Biochemist: The target is distal membrane-arm assembly complex protein 2-like isoform X3, from Anura.

Target sequence: MAAPRLMQSVRALPAAGRGCLRSSSTISSSHPKQTVLKYLREKVSAAPTVRKWRQEIGFWVRKNKNELYLEMEGSHGKYAAAAHYTLKMGGGVRFHGHPEWFRPDRLGRYTWDFLRHKDVPIECVDLSGSVATYDGLSNIVKLRELRELNLSRCAYIDDWALSRLHVWKDSLEVLSLAGCLRVTERGLASLHHLRNLKHLDVSDLPAVSHKGLVMILMEEMLPACEIVGIDYTDGLYTEDQPASPEPVI

Starting minibinder: NKERIRRIIRKALSVAEEYDGDDEAELVDKIWEAVEDEVKNDDDDDDDDLLKIIIFIIRFVIRIISR

Predicted starting complex, target first:
């Protein structure tokens, strides 16, 4: 009887007014913020699940950020559209022959200086930690010269998204999937097309089973590639392996 | 044991690379025929762990032809 109940210690206020809507008047005329606020208003009448609303707002924001930027492509070309998408996601791009990265500042702001390179191929794309999805990758698949792609910690990159990477079979040399929580061994099988891949980071992939066996499979599939992030002894036999005293260097 | 698993994987990949059909069941049969000799190199019994490993390998490899 002495166990504290978090539900009893939290006041049961109507969830609709608890902080999501305290300043609703400040975004009345912004296009995407107006749409989000209108959507929230429609859901407030059902009031029982703030957690469901957060999921739905998150989905809508993610879908909006991952839209195809056809107008930008038409006006300024495919490299500008890809750079715009990547920068909006908080990532970075690096152009052929130019050592500088174009990235947002720590406040997420970025200039349009990348338009100086609208005719220069993009060789590096960093989308790490972003909400990039299968659909959003449509903004970068035309980058035929892409050599480096960082998808580390992209929570919404899955096996379907990995099936799109074949477009870079002749160009991609460096790939990171570290911390992609939805990637399984089935998605890793689709990487066999990447004939020029020289470095692959597969650290922290919790949805991959039998990681030791998968590591061996990947090494035989991509024999010229340096693959990092998996201990050979992890998951080779069963999910419940005894602790091994043999660290892999 | 690790070298045995690598041999099995190489045989499975070789079969999948040479396969030009789209019948998944046929590919699975061809892979099994190519690797079954490695199972018979066991001393006495069907190794349940080795069979599970081979099934996993086959599932991984057949994804190659689906894309």

Structural biologist: Every structure and change in binding here is predicted, not measured.

Biochemist: Does R6→E/F56→M/R63→V in the binder do anything to binding?

Structural biologist: Yes, it greatly weakens predicted binding, and no reliable complex emerges. In the starting design, our baseline, R6 forms salt bridges with target E219 and E220, while F56 lies against target L213, V214 and L217. Charge reversal and loss of the ring could both hurt, but the three mutations aren't separated.

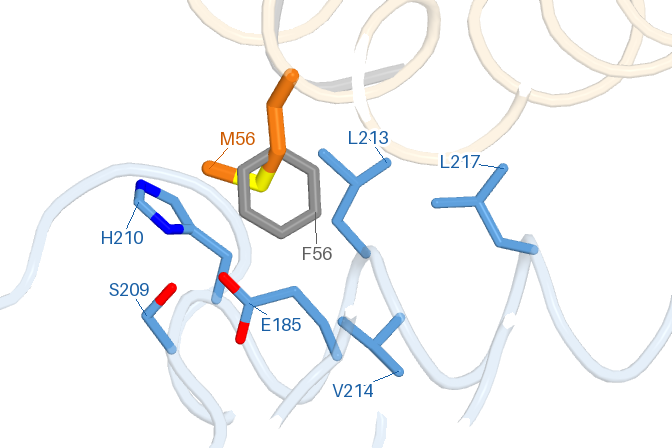
F56→M laid onto the earlier pose, with the old side chain gray, the new one orange, and target residues including L213, V214 and L217 blue. Dashes in these pictures mark polar contacts in a single prediction; the text counts only contacts that most of the models share.

Biochemist: Does R6→K/I9→M/F56→L favour or disfavour binding?

Structural biologist: It strongly disfavours predicted binding, leaving the binder's placement uncertain. Besides R6 and F56, it replaces I9, which touches target I216, L217 and E220. Charge and hydrophobic character are preserved, so shape probably matters at one or more of these positions.

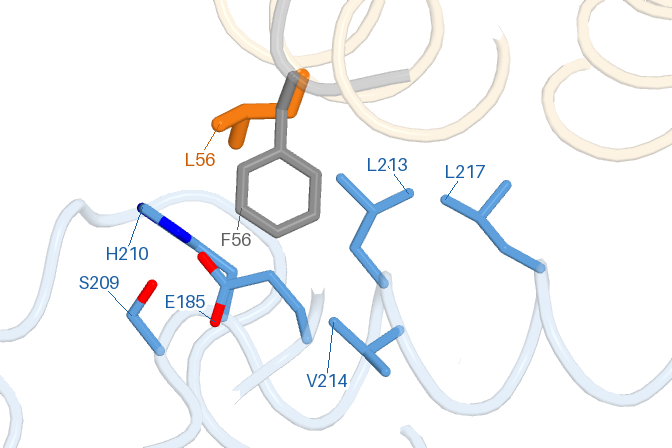
F56→L with target E185, H210, L213, V214 and L217.

Biochemist: Is binding lower or higher after R10→E?

Structural biologist: Much lower in the prediction, with no dependable bound arrangement. R10, on the binder's first helix, forms a salt bridge with target E220. Glutamate would plausibly turn that attraction into repulsion.

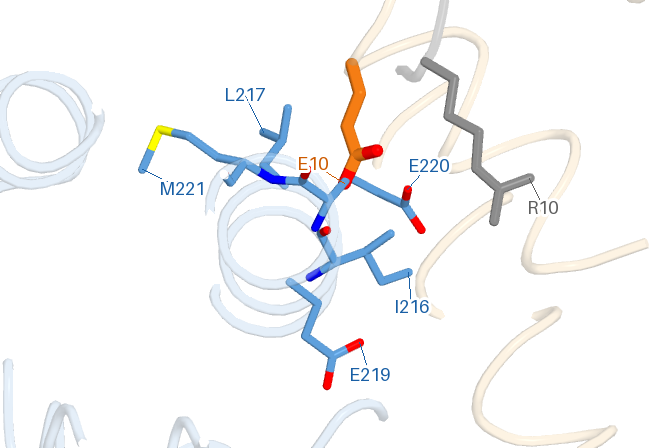
R10→E laid onto the earlier pose, with target E219, E220 and M221.

Biochemist: Would R6→N help or hurt?

Structural biologist: It's expected to hurt badly, and the binder no longer docks convincingly. Asparagine is short and neutral, so it cannot replace the salt bridges to target E219 and E220, and probably gives up packing against target I216 too.

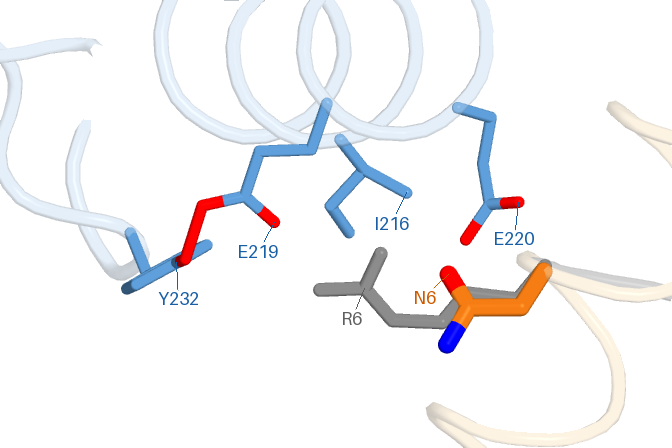
R6→N laid onto the earlier pose, with target I216, E219, E220 and Y232.

Biochemist: Which way does binding move with F60→L/I64→F/R67→K?

Structural biologist: Sharply downward, as modelled. In the baseline's third helix, F60 meets target E185, A189, L217 and M221, and I64 meets target H192; R67 has no steady partner. Shrinking F60 might leave a gap, and enlarging I64 might crowd the interface, but the variant's structure is too uncertain to tell.

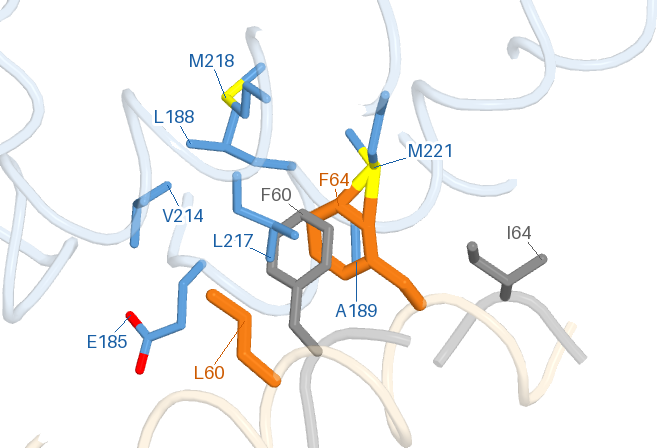
F60→L/I64→F with target E185, A189, L217 and M221.

Biochemist: Does L13→Q make any difference?

Structural biologist: Yes, predicted binding is far weaker, with no trustworthy pose. Binder L13 rests against target E220. Although that partner is charged, its side chain has a hydrocarbon stretch, which may suit leucine better than polar glutamine.

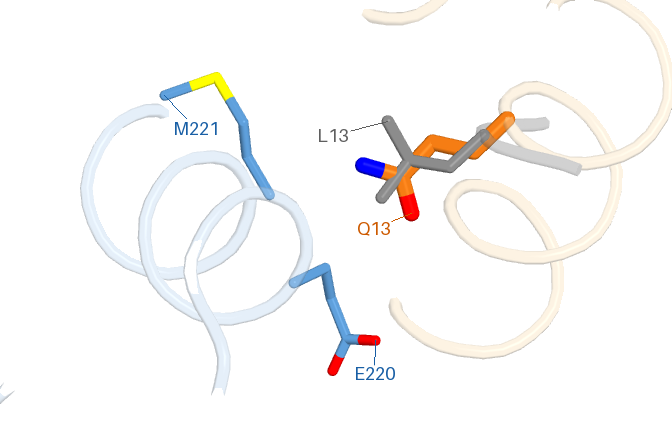
L13→Q with target E220 and M221.

Biochemist: Is R63→D/I64→T favourable or unfavourable?

Structural biologist: Favourable for predicted binding, and this variant becomes the baseline. Binder R63 puts a positive charge beside target R186, whereas D63 forms a salt bridge with it. T64 keeps isoleucine's contact with target H192, adds a backbone hydrogen bond to it and reaches target A189. Binder K2 also picks up target L236, and binder R67 meets R186 despite their like charges. Either mutation could account for the gain.

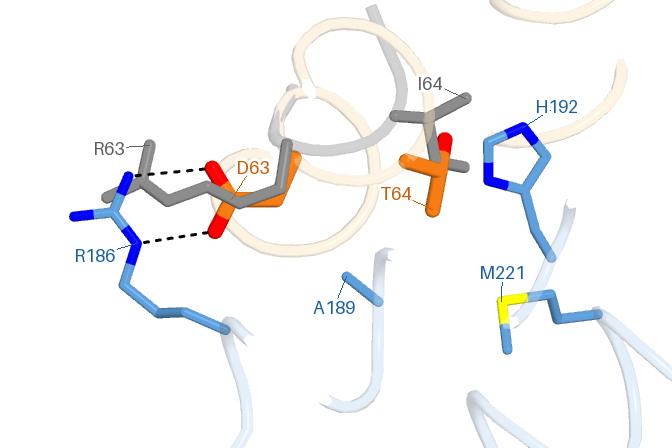
R63→D/I64→T with target R186, A189, H192 and M221.

Biochemist: Is binding higher or lower with D49→E/I55→A/R59→Q?

Structural biologist: Neither; it's predicted to be essentially the same, so the baseline stays. E49 gains a contact with target Y237, position 55 has no steady partner either way, and Q59 removes a positive charge near target R186, which it only grazes. The binder shifts and its K2 loses target L236, so small effects may cancel.

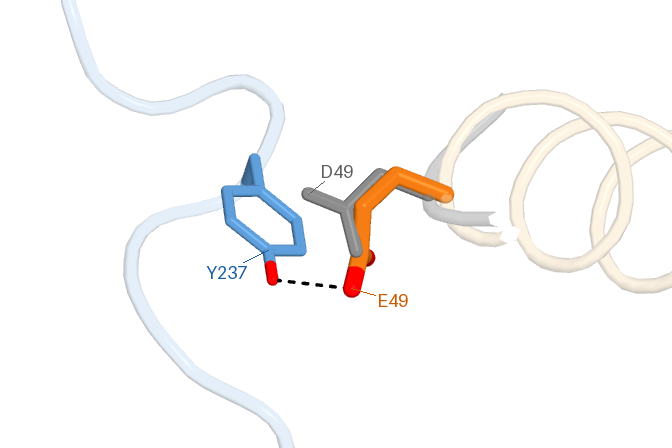
D49→E with target Y237.

Biochemist: Does A16→F help or hurt the interaction?

Structural biologist: It hurts severely in the prediction, which cannot place the binder reliably. A16 has no steady target contact, so contacts don't explain this. A bulky ring might disturb the packing of the binder's own helices.

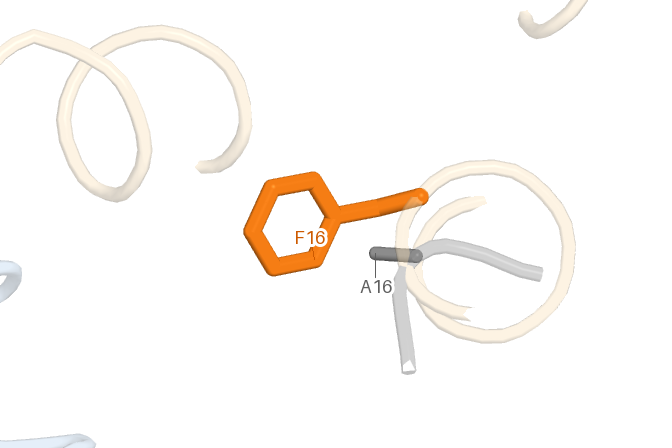
A16→F, with no target residue close enough to be drawn.

Biochemist: Where does binding go with A25→E?

Structural biologist: Nowhere; predicted binding stays about flat, and the mutation isn't kept. This position is on the binder's second helix, where neither side chain steadily engages the target.

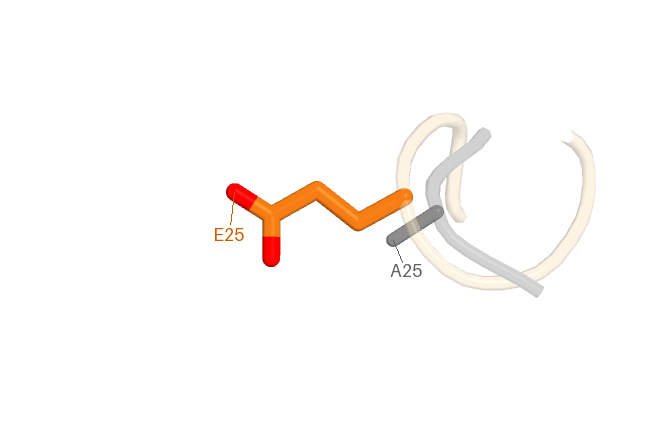
A25→E, with no target residue near enough to show.

Biochemist: Does R10→Q/L13→M affect binding at all?

Structural biologist: Yes, it weakens modelled binding. Q10 still touches target E220, but a hydrogen bond replaces the salt bridge, and binder R6 loses its packing there. M13 contacts target E220 and M221, just as the baseline's leucine does. The lost charge seems the likelier cause, though it isn't isolated.

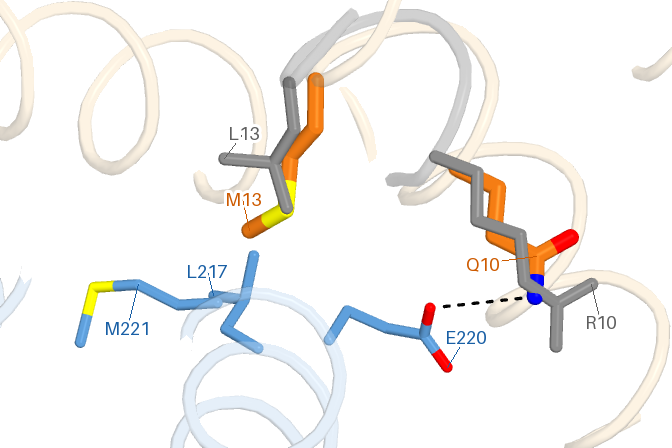
R10→Q/L13→M with target L217, E220 and M221.

Biochemist: Would I57→V/F60→L favour or disfavour binding?

Structural biologist: It heavily disfavours computed binding, and yields no credible complex. Binder I57 covers target L213 and L217, and F60 also leans on L217. Trimming both probably leaves this hydrophobic surface poorly covered. F60→L again accompanies a large loss, but again it isn't alone.

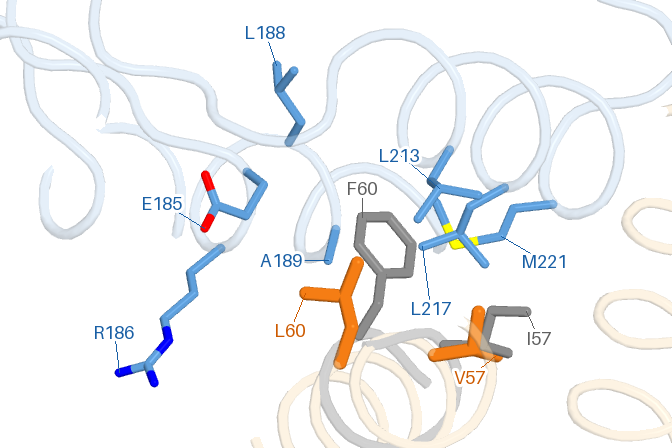
I57→V/F60→L with target A189, L213, L217 and M221.

Biochemist: Is binding lower or higher after D63→W?

Structural biologist: Higher, by prediction, making this the new baseline. Tryptophan gives up the salt bridge to target R186 and lies against both that residue and target E185. Binder K2 and R67 lose their packing on target L236 and R186, respectively. The broad ring apparently outweighs those losses, so a negative charge isn't required here.

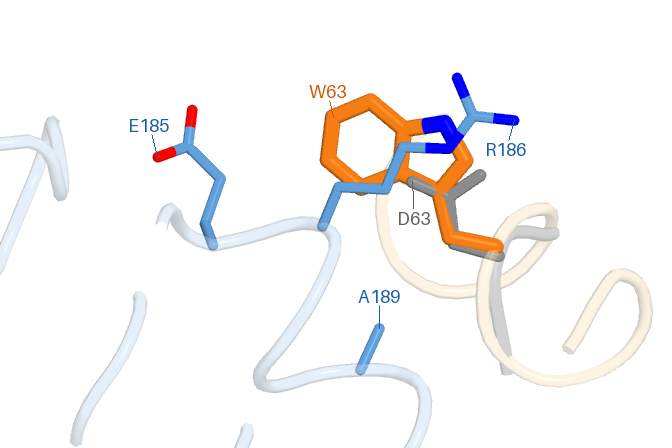
D63→W with target E185, R186 and A189.

Biochemist: Would F56→L/F60→I/W63→F help or hurt?

Structural biologist: Hurt, greatly, according to the prediction, and the bound geometry becomes unclear. In the baseline these three rings span the target from E185 and R186 to L213, L217 and M221. Every replacement is smaller, suggesting lost packing, though no single mutation can be blamed.

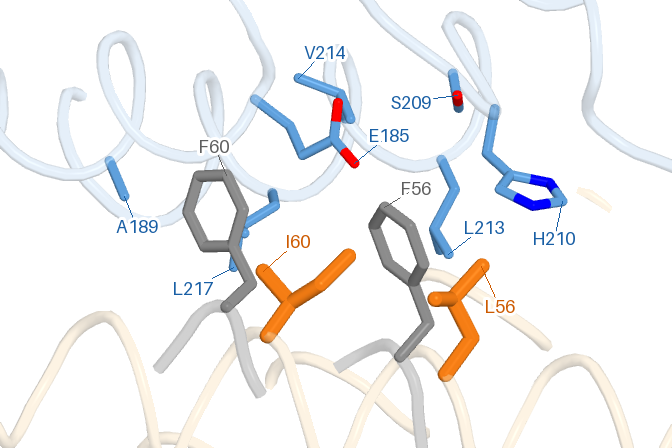
F56→L/F60→I with target E185, A189, L213, V214 and L217.

Biochemist: Which direction does binding take with D49→P/R59→V/R67→P?

Structural biologist: Steeply downward, as computed. P67 loses arginine's contacts with target W160 and S163, V59 loses a glancing touch on target E185, and position 49 remains without a partner. Binder F60 also leaves target M221, although binder I5 gains target I216. Proline at 49 may distort the third helix, but that is an inference.

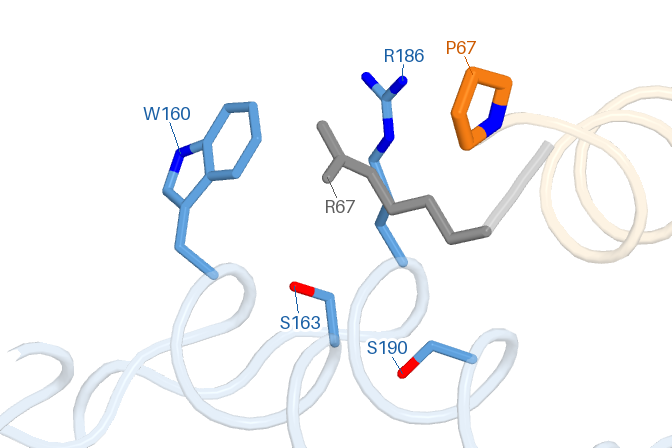
R67→P with target W160, S163, R186 and S190.

Biochemist: Does K2→E/F60→W/R67→S do anything to binding?

Structural biologist: Yes, it strengthens predicted binding, and all three mutations are kept. W60 retains phenylalanine's partners and adds target L188, V214 and M218, apparently filling the hydrophobic site more fully. S67 gives up target W160 and S163 and removes a positive charge near target R186. Instead it touches target S190, with a hydrogen bond to target H192 and a backbone one to H193.

Binder position 2 moves from target Y232 to I216, binder W63 gains target A189, and binder I57 loses target L213. The credit belongs to the combination.

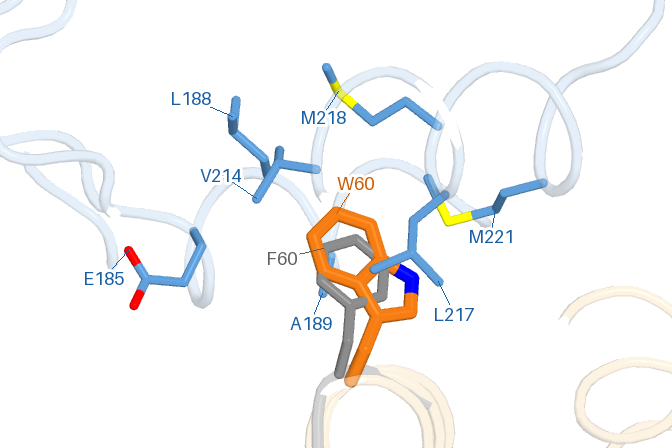
F60→W with target L188, A189, V214, L217, M218 and M221.

Biochemist: Which design is best overall?

Structural biologist: That one, carrying K2→E/F60→W/R63→W/I64→T/R67→S relative to the start. It's predicted to bind far better, with a confidently modelled interface.

Its sequence is: NEERIRRIIRKALSVAEEYDGDDEAELVDKIWEAVEDEVKNDDDDDDDDLLKIIIFIIRWVIWTISS

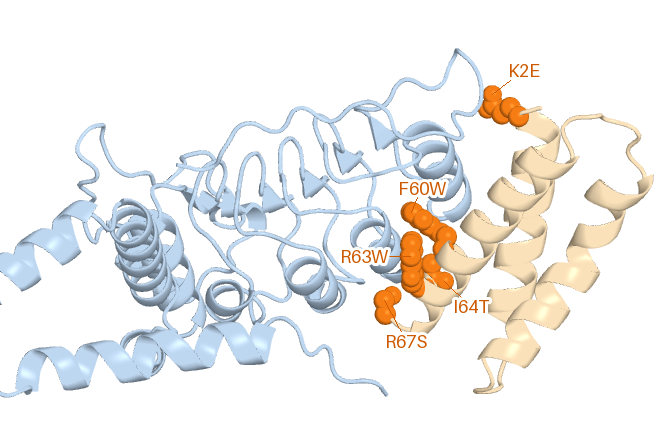
The whole final complex, target pale blue and binder pale orange, with side chains that differ from the start as orange spheres.

Biochemist: So what does this target want from a binder?

Structural biologist: On the binder's first helix, the predictions favour arginines at 6 and 10 facing the target's acidic E219 and E220 patch, with hydrophobic I9 and L13 alongside. On the third helix, they favour F56, I57 and a large aromatic at 60 covering the hydrophobic surface around target L217. Tryptophan suits position 63, against target E185 and R186. Small polar residues at 64 and 67 hydrogen-bond around target H192, though their benefit, like that of W60, appears only in combinations.

The predictions argue against removing the positive charge at binder position 6 or 10, putting glutamine at 13 or adding bulk at 16. They also disfavour combinations that shrink the interface's aromatic residues or introduce prolines in and just after the third helix.